Biochemist: A methionine sits in a loop of our target, a polyhydroxyalkanoic acid system protein from Myxococcota, and a nanobody is modelled against it.

The target sequence is MKTHKIPHDLDLDLAKLAARKAAEAYGERFAEYNYKANWVRDDRVELSFEVMGKRLDGAMTVKPRQLDLELDVPFMFRPFQSKAISLIEREALSWIEKARKGELS

The starting nanobody is EVQLVESGGGLVQPGRSLTLSCAASGFAVRDYVTGWYRQAPGKQRELVAAIFYSILDYADSVKGRFTISRDNAKNSIYLQMNSLRPEDTALYYCAAFFVDDFRRYWGQGTQVTVSS

A model of the two together, with the target as the first chain:
């Protein structure tokens, strides 16, 4: 499992709030995939989905200057792993920008 | 527009074979995880087989009897169903998963009925 680092310039508490808001927002969008988000620590959420009969597992850790993304991608999905990481990073950067603008609500 | 159109279903006797076809449009099957689901009366829809590039996956209940394949030139996927059993009776759906929008797309289904 490889850790992918996504930099942020937010205050740590704001970054943690952004991560919690994002995890909540995705719960409705991905309900059909048995999406689960489990906060195992204040700074770490474990995520899971079921797609095409395969379980996809991941985790996000909120650190002072970066988000650490971990993905456990089934062998069948490995060829699209880099596209998936790019899409997740784009979403994370969008949430960082919302936080920066005070738009987390 | 993404479309998936299944064909090849029918009524067959136990022990016989059928080939299902799924013609795709609006995307290239080579670039996506595609496969077959089925839904028997009173049951939930279940994955039967999936294909991505050269990687194949099968439900345990069909291993050794069913074979999924892909023809990139015809933009189609197939399910060869051998040694059919009454419990294979179901509506069979072609499906594709799009990582871009994190969605599964479905066809309308083709009925397979295995009966004496």
């Amino acid at each position: 499992m490889k850790t992918h680092k996504i930099p942020h310039d937010l205050d740590l508490d704001l970054a943690k709030l952004a991560a919690r808001k994002a995890a909540e927002a995705y719960g409705e969008r991905f309900a059909e995939y048995n999406y689960k988000a489990n906060w195992v620590r204040d700074d770490r959420v474990e995520l899971s989905f079921e797609v095409m009969g395969k379980r996809l597992d991941g985790a996000m850790t909120v650190k002072p200057r970066q988000l650490d993304l971990e993905l456990d991608v089934p062998f069948m999905f490995r060829p699209f792993q880099s596209k998936a990481i790019s899409l997740i990073e784009r979403e994370a950067l969008s949430w960082i920008e919302k936080a920066r603008k005070g738009e987390l609500s | 527009e993404v479309q998936l159109v299944e064909s090849g279903g029918g009524l067959v006797q136990p022990g016989r074979s059928l080939t299902l076809s799924c013609a795709a449009s609006g995307f290239a099957v080579r670039d996506y995880v595609t496969g077959w689901y089925r839904q028997a009366p009173g049951k939930q829809r279940e994955l039967v087989a999936a294909i991505f590039y050269s990687i194949l996956d099968y439900a345990d209940s069909v291993k050794g009897r069913f074979t999924i394949s892909r023809d990139n030139a015809k933009n189609s996927i197939y399910l060869q169903m051998n040694s059919l059993r009454p419990e294979d009776t179901a509506l069979y759906y072609c499906a594709a998963f799009f990582v871009d929008d994190f969605r599964r797309y479905w066809g309308q289904g083709t009925q397979v009925t295995v009966s004496s």

How should I read the comparisons between variants?

Structural biologist: Every structure and every effect on binding is computed, not measured. Each step is compared with the parent, the best design up to that point.

Biochemist: What does F97W, in the binder's CDR3, do?

Structural biologist: Predicted binding is weaker, so F97 stays. The phenylalanine rests against target V51 and that loop methionine, M52. The tryptophan variant cannot be placed reliably, so I can only infer that the larger ring fits poorly.

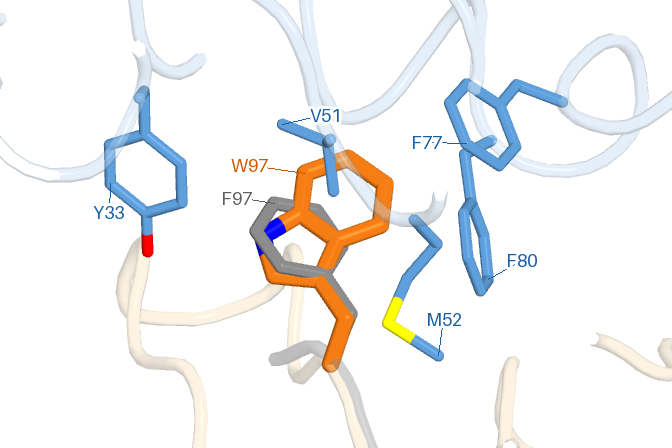
F97W is shown near target Y33, V51, M52, F77 and F80, with the old side chain gray, the new one orange and target residues blue. Throughout, dashed lines are the polar contacts of just the one model drawn; the text follows the consensus of the predictions, so the two can differ.

Biochemist: And I55S, in CDR2?

Structural biologist: It is expected to help, and becomes the parent. Isoleucine touches F75 and M76 in a helical part of the target. Serine keeps only M76, and binder A50 loses its contact with that residue. Lost contacts do not explain a gain, though a small polar side chain may be easier to accommodate here.

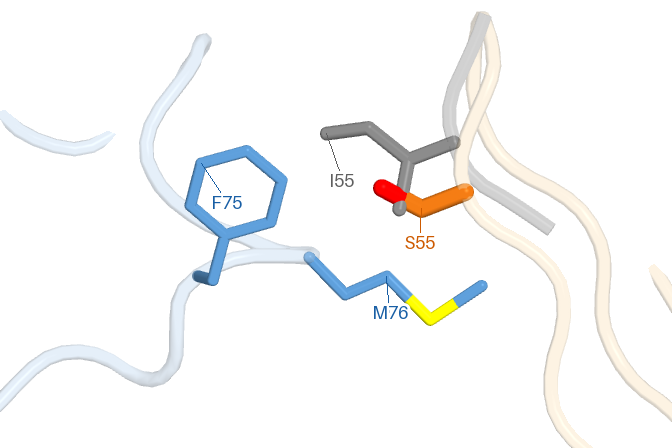
I55S is shown with target F75 and M76.

Biochemist: What about V33T, in CDR1?

Structural biologist: Computed binding goes down sharply. In the parent, binder V33 lies among target M52, F77 and F80, all hydrophobic. Threonine has nearly the same shape but swaps a methyl for a hydroxyl, which is probably costly to bury. The variant gives no dependable structure to check that against.

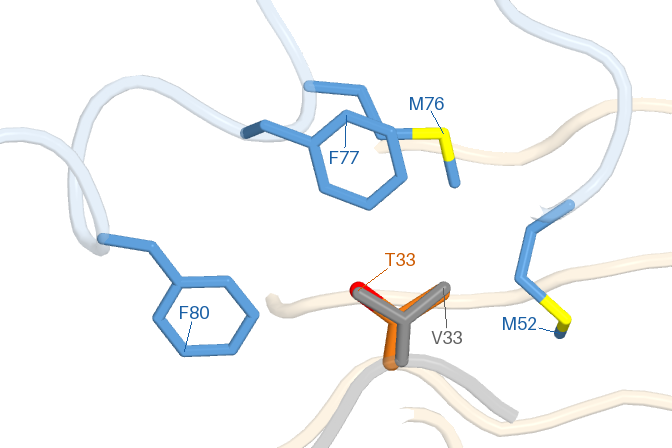
V33T appears among target M52, M76, F77 and F80.

Biochemist: How does the CDR2 pair Y53R/D57N fare?

Structural biologist: It brings a large predicted gain, and both mutations are carried forward. Arginine touches target P79, as tyrosine does. Asparagine gives up the aspartate's salt bridge to target K54, but stays against that lysine and hydrogen-bonds to the backbone of target M52. Binder V33 and A50 gain contact with target M76, and A50 also with M52, while binder F52 loses M76. An amide can donate a hydrogen bond where a carboxylate cannot, which may suit this loop, but neither mutation can be credited alone.

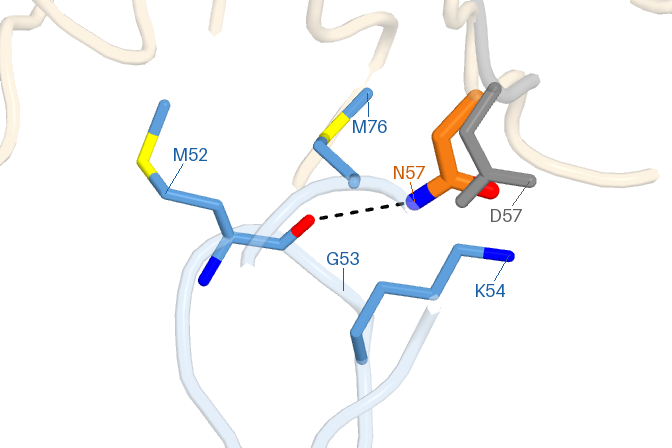
D57N is shown with target M52, G53, K54 and M76.

Biochemist: What happens with Y32H, in CDR1?

Structural biologist: The modelled interaction gets stronger, making this the new parent. Both tyrosine and histidine only graze target F80, so the contacts leave the gain unexplained.

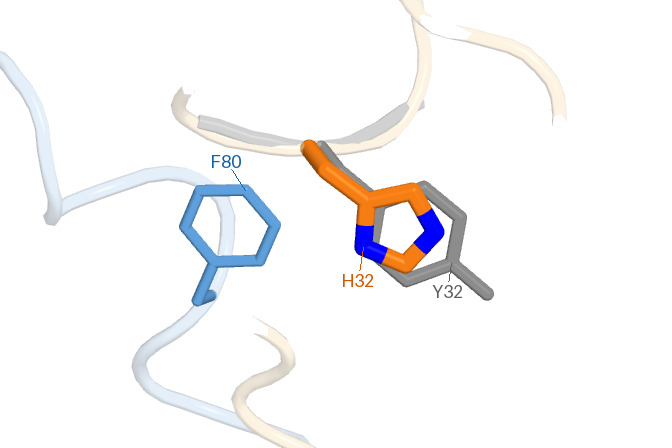
Y32H appears beside target F80.

Biochemist: Suppose the CDR2 arginine changes, with R53K?

Structural biologist: Predicted binding is about the same, and the parent keeps R53. Lysine retains the charge but makes no consistent contact, which suggests that arginine's contact with target P79 contributes little.

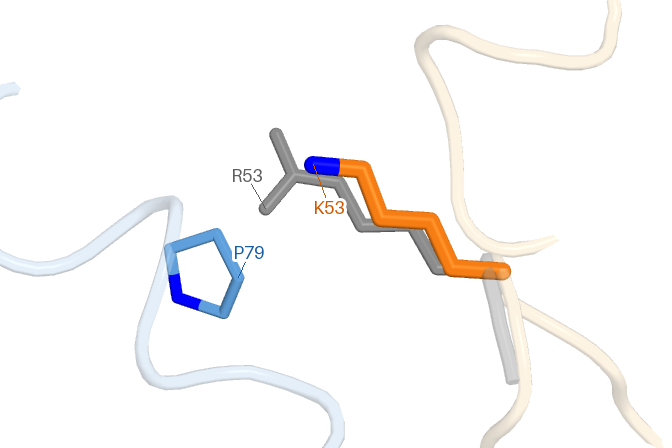
R53K is shown with target P79.

Biochemist: And R53G, removing that side chain?

Structural biologist: Computed binding is essentially unchanged, so R53 stays again. Glycine loses both the charge and the contact with target P79. The earlier gain therefore seems not to need arginine itself, although removing the tyrosine could still have mattered.

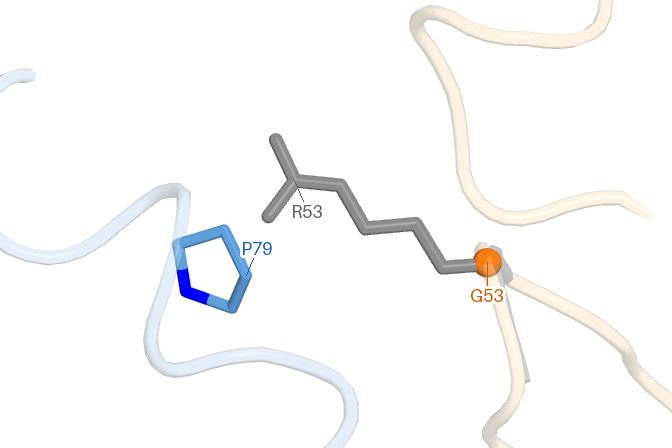
R53G is shown with target P79.

Biochemist: What comes of F97Q/R104L, both in CDR3?

Structural biologist: A large predicted loss. In the parent, binder F97 nestles among target Y33, V51, M52 and F77. Binder R104 forms a salt bridge with target E32, makes a backbone hydrogen bond to Y33, and lies against Y33 and M52. The variant has no trustworthy placement. Losing either the ring or the charge could be responsible, and this step cannot separate them.

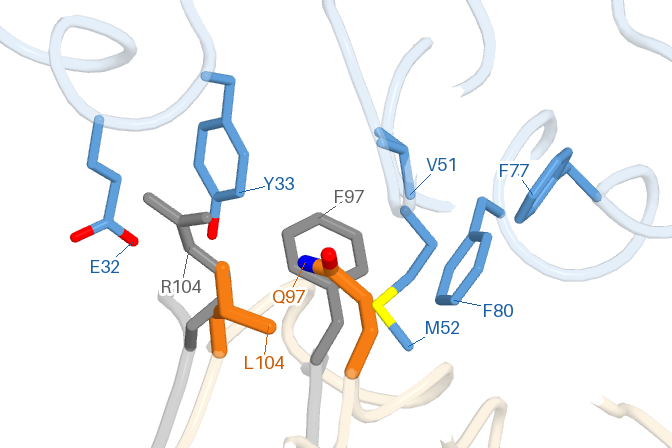
F97Q/R104L appears with target E32, Y33, V51, M52, F77 and F80.

Biochemist: How about L56M/F97H, spanning CDR2 and CDR3?

Structural biologist: Predicted binding is much weaker. Binder L56 only brushes target M76, and methionine finds no lasting contact. Histidine keeps target Y33, V51 and M52 but loses F77. Elsewhere, binder V33 and A50 lose target M76 and binder L47 loses target G53, while binder F52 gains M76 and F102 gains target A84 and L87. A smaller, more polar ring plausibly suits this hydrophobic patch less well, though L56M may contribute.

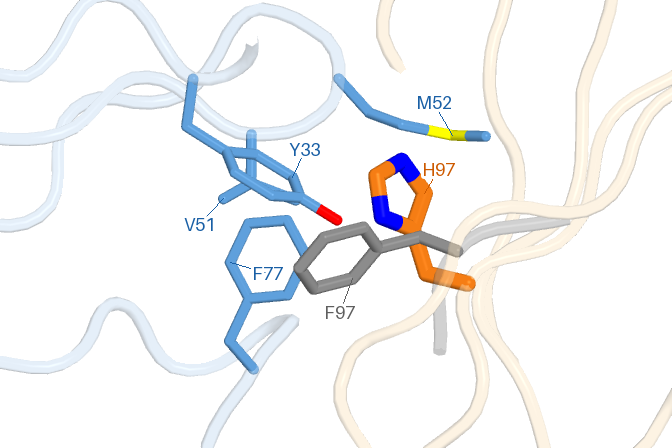
F97H is shown with target Y33, V51, M52 and F77.

Biochemist: What does F52H do in the binder's CDR2?

Structural biologist: It is expected to hurt. Histidine keeps the phenylalanine's contacts with target P79 and F80, and even adds a hydrogen bond to the backbone of target M76. Perhaps that bond does not repay the cost of taking a polar ring out of water, but the contacts alone do not show why.

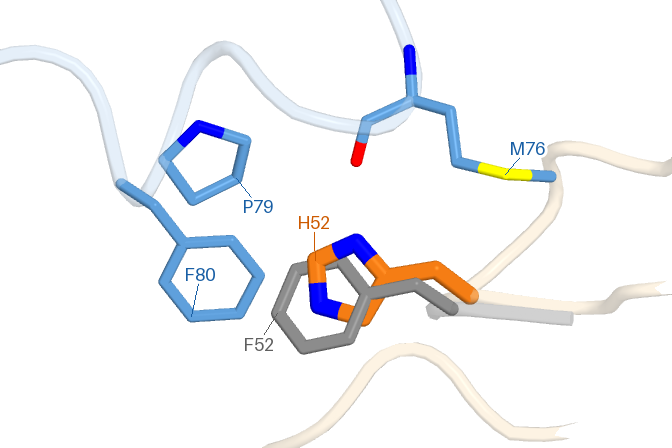
F52H appears with target M76, P79 and F80.

Biochemist: And T34R, in CDR1?

Structural biologist: The modelled interaction gets far weaker. Either side chain scarcely reaches target M52, but binder V33 and A50 lose target M76, and binder N57 loses a hydrogen bond that it makes to the backbone of target G53 in the parent. Binder F52 picks up M76. I infer that the bulky arginine disturbs the way its neighbours sit.

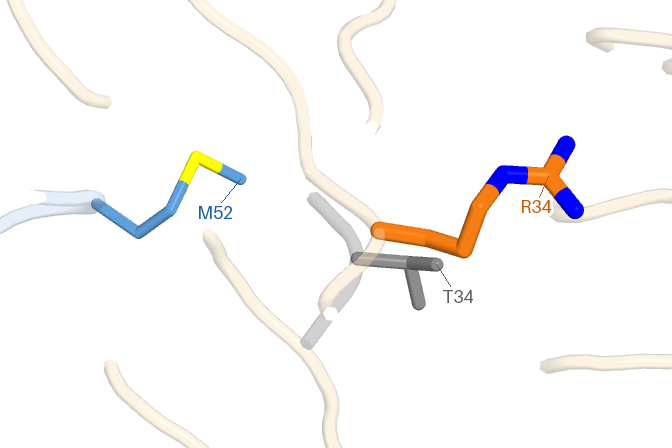
T34R is shown near target M52.

Biochemist: What if the CDR2 histidine comes with a CDR3 mutation, as F52H/D101E?

Structural biologist: Computed binding holds about level, and the parent stays. Histidine now touches target F80 but not P79, and neither acid at binder position 101 has a stable contact. Binder F102 gains target L56 and L87, F97 loses target Y33, and D100 loses its contact and salt bridge with target K83. Since F52H alone is a predicted loss, D101E may offset it indirectly, though how is unclear.

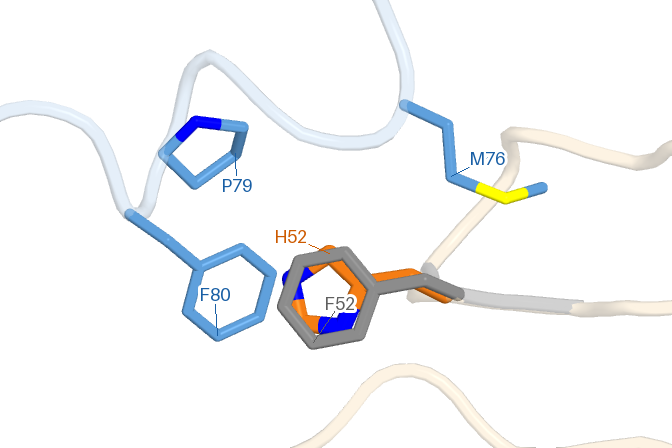
F52H is drawn beside target M76, P79 and F80.

Biochemist: How does the neighbouring mutation, D100E, compare?

Structural biologist: There is no clear predicted change, so D100 remains. Both acids lie against target K83 and form a salt bridge with it, and the flexible lysine can presumably accommodate the extra methylene. Binder F97 loses target Y33 at no apparent cost.

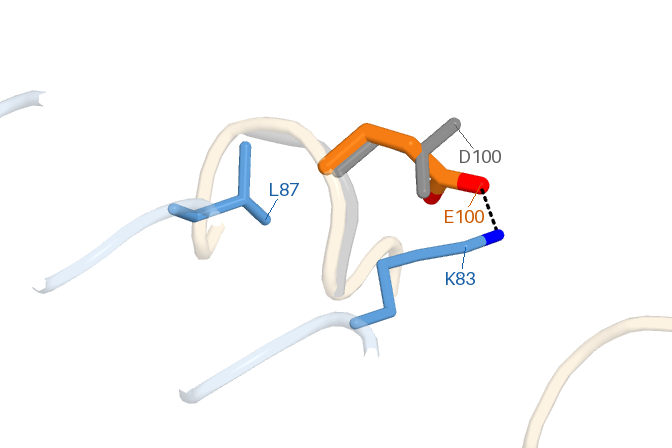
D100E is shown with target K83 and L87.

Biochemist: What about F97I, in the same loop?

Structural biologist: Computed binding falls steeply. Of the phenylalanine's target partners, Y33, V51, M52 and F77, isoleucine keeps only M52. Binder V33 and A50 also lose target M76, and N57 loses its bond to target G53, although F102 gains target F80, A84 and L87. Hydrophobicity alone seems insufficient. Taken together, the variants at position 97 point to a need for a flat, nonpolar ring of phenylalanine's size.

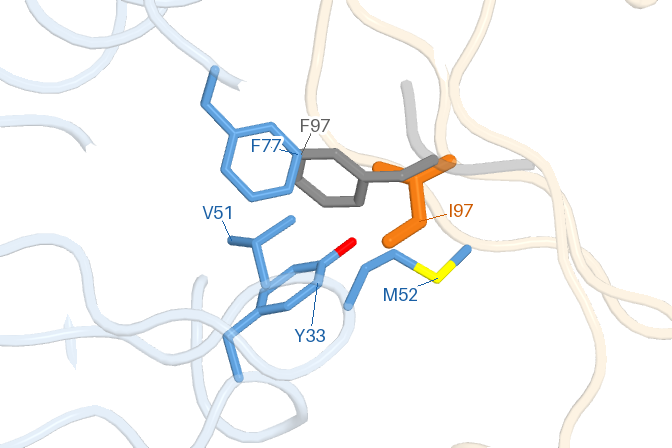
F97I appears with target Y33, V51, M52 and F77.

Biochemist: Back in CDR1, what does V33W do?

Structural biologist: It is expected to hurt badly. Tryptophan keeps the valine's contacts with target M52, M76, F77 and F80, and adds a hydrogen bond to the M76 backbone. However, binder A50 loses target M76 and R53 loses target P79, so the large ring may wedge the surfaces apart. Together with V33T, this suggests the position needs to be both compact and nonpolar.

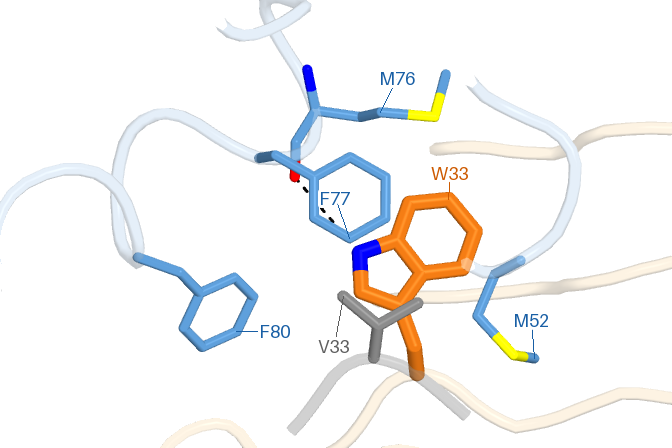
V33W is shown among target M52, M76, F77 and F80.

Biochemist: And F102E, in CDR3?

Structural biologist: Predicted binding is far weaker. Binder F102 sits against an aromatic cluster, target F30, Y33 and F49, and makes a backbone hydrogen bond to Y33. The variant docks differently, with glutamate just skimming target F75. A charged side chain is probably a poor match for that cluster.

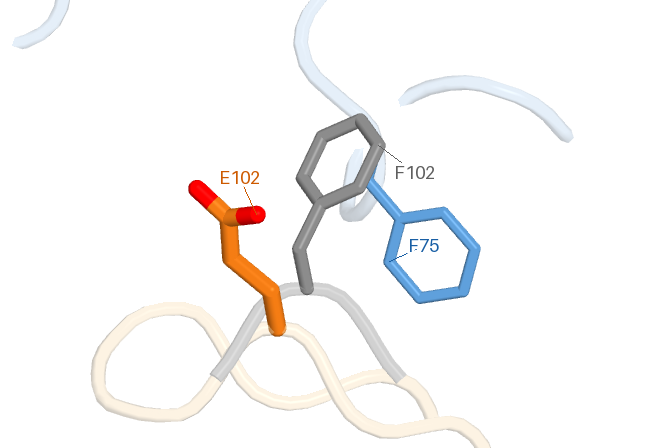
F102E is shown near target F75, with the old binder laid onto the new pose.

Biochemist: What is the result of V99E/F102V, also in CDR3?

Structural biologist: The predicted loss is large. In the parent, binder V99 leans on target F80 and K83. Here the nanobody again shifts, putting glutamate against target M76, while valine at 102 leaves the aromatic cluster and finds no regular partner. Either the new charge or the missing ring could drive that.

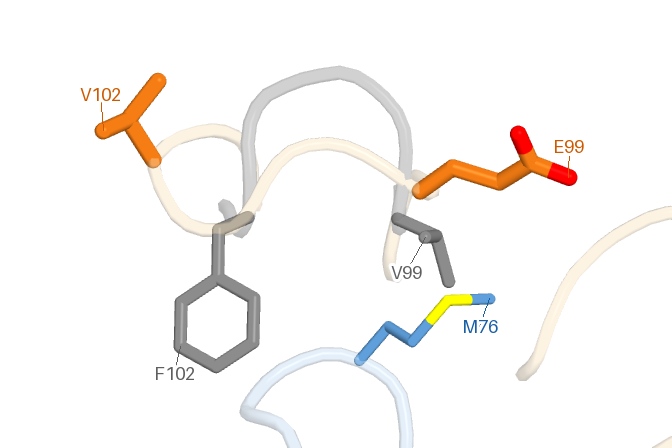
V99E/F102V is shown with target M76, with the old binder superimposed on the new pose.

Biochemist: How does G35L, in CDR1, turn out?

Structural biologist: The modelled interaction gets much weaker. Binder G35 makes only glancing contact with target M52, and the leucine variant settles into no convincing arrangement. There may simply be no room for so large a side chain.

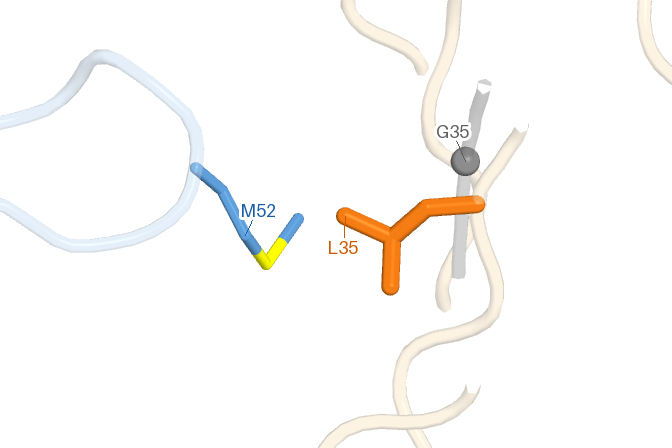
G35L appears near target M52.

Biochemist: Which design ranks highest overall?

Structural biologist: The one carrying Y32H/Y53R/I55S/D57N. Its predicted binding is much stronger than the starting design's, and its interface is modelled with confidence.

Its sequence is EVQLVESGGGLVQPGRSLTLSCAASGFAVRDHVTGWYRQAPGKQRELVAAIFRSSLNYADSVKGRFTISRDNAKNSIYLQMNSLRPEDTALYYCAAFFVDDFRRYWGQGTQVTVSS

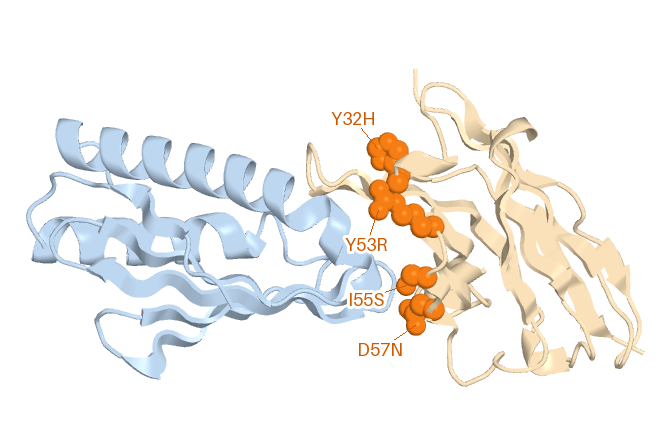
The whole final complex is shown with the target pale blue, the binder pale orange and the side chains that differ from the start as orange spheres.

Biochemist: So what does this target want from a binder?

Structural biologist: The predictions favor a close hydrophobic fit around target M52 and the nearby helical residues M76, F77 and F80. On the binder, that means a compact, nonpolar V33 and a phenylalanine at 97, with Y37, L47 and A50 also surrounding the methionine. They also favor binder F102 against the target's aromatic cluster and, less firmly, binder F52 against target P79 and F80.

Around that core, the preferred binder has serine at 55, histidine at 32, and an asparagine at 57 that bonds to the target loop's backbone. Its D100 and R104 pair with target K83 and E32, though neither salt bridge is shown to be essential. Binder position 100 accepts either acid, and 53 accepts arginine, lysine or glycine.

The predictions argue against polar or oversized side chains at binder positions 33 and 97, an aliphatic substitute at 97, an acid at 102, and bulky residues at 34 or 35. An added hydrogen bond is no assurance of a predicted gain if it comes with a poorer hydrophobic fit.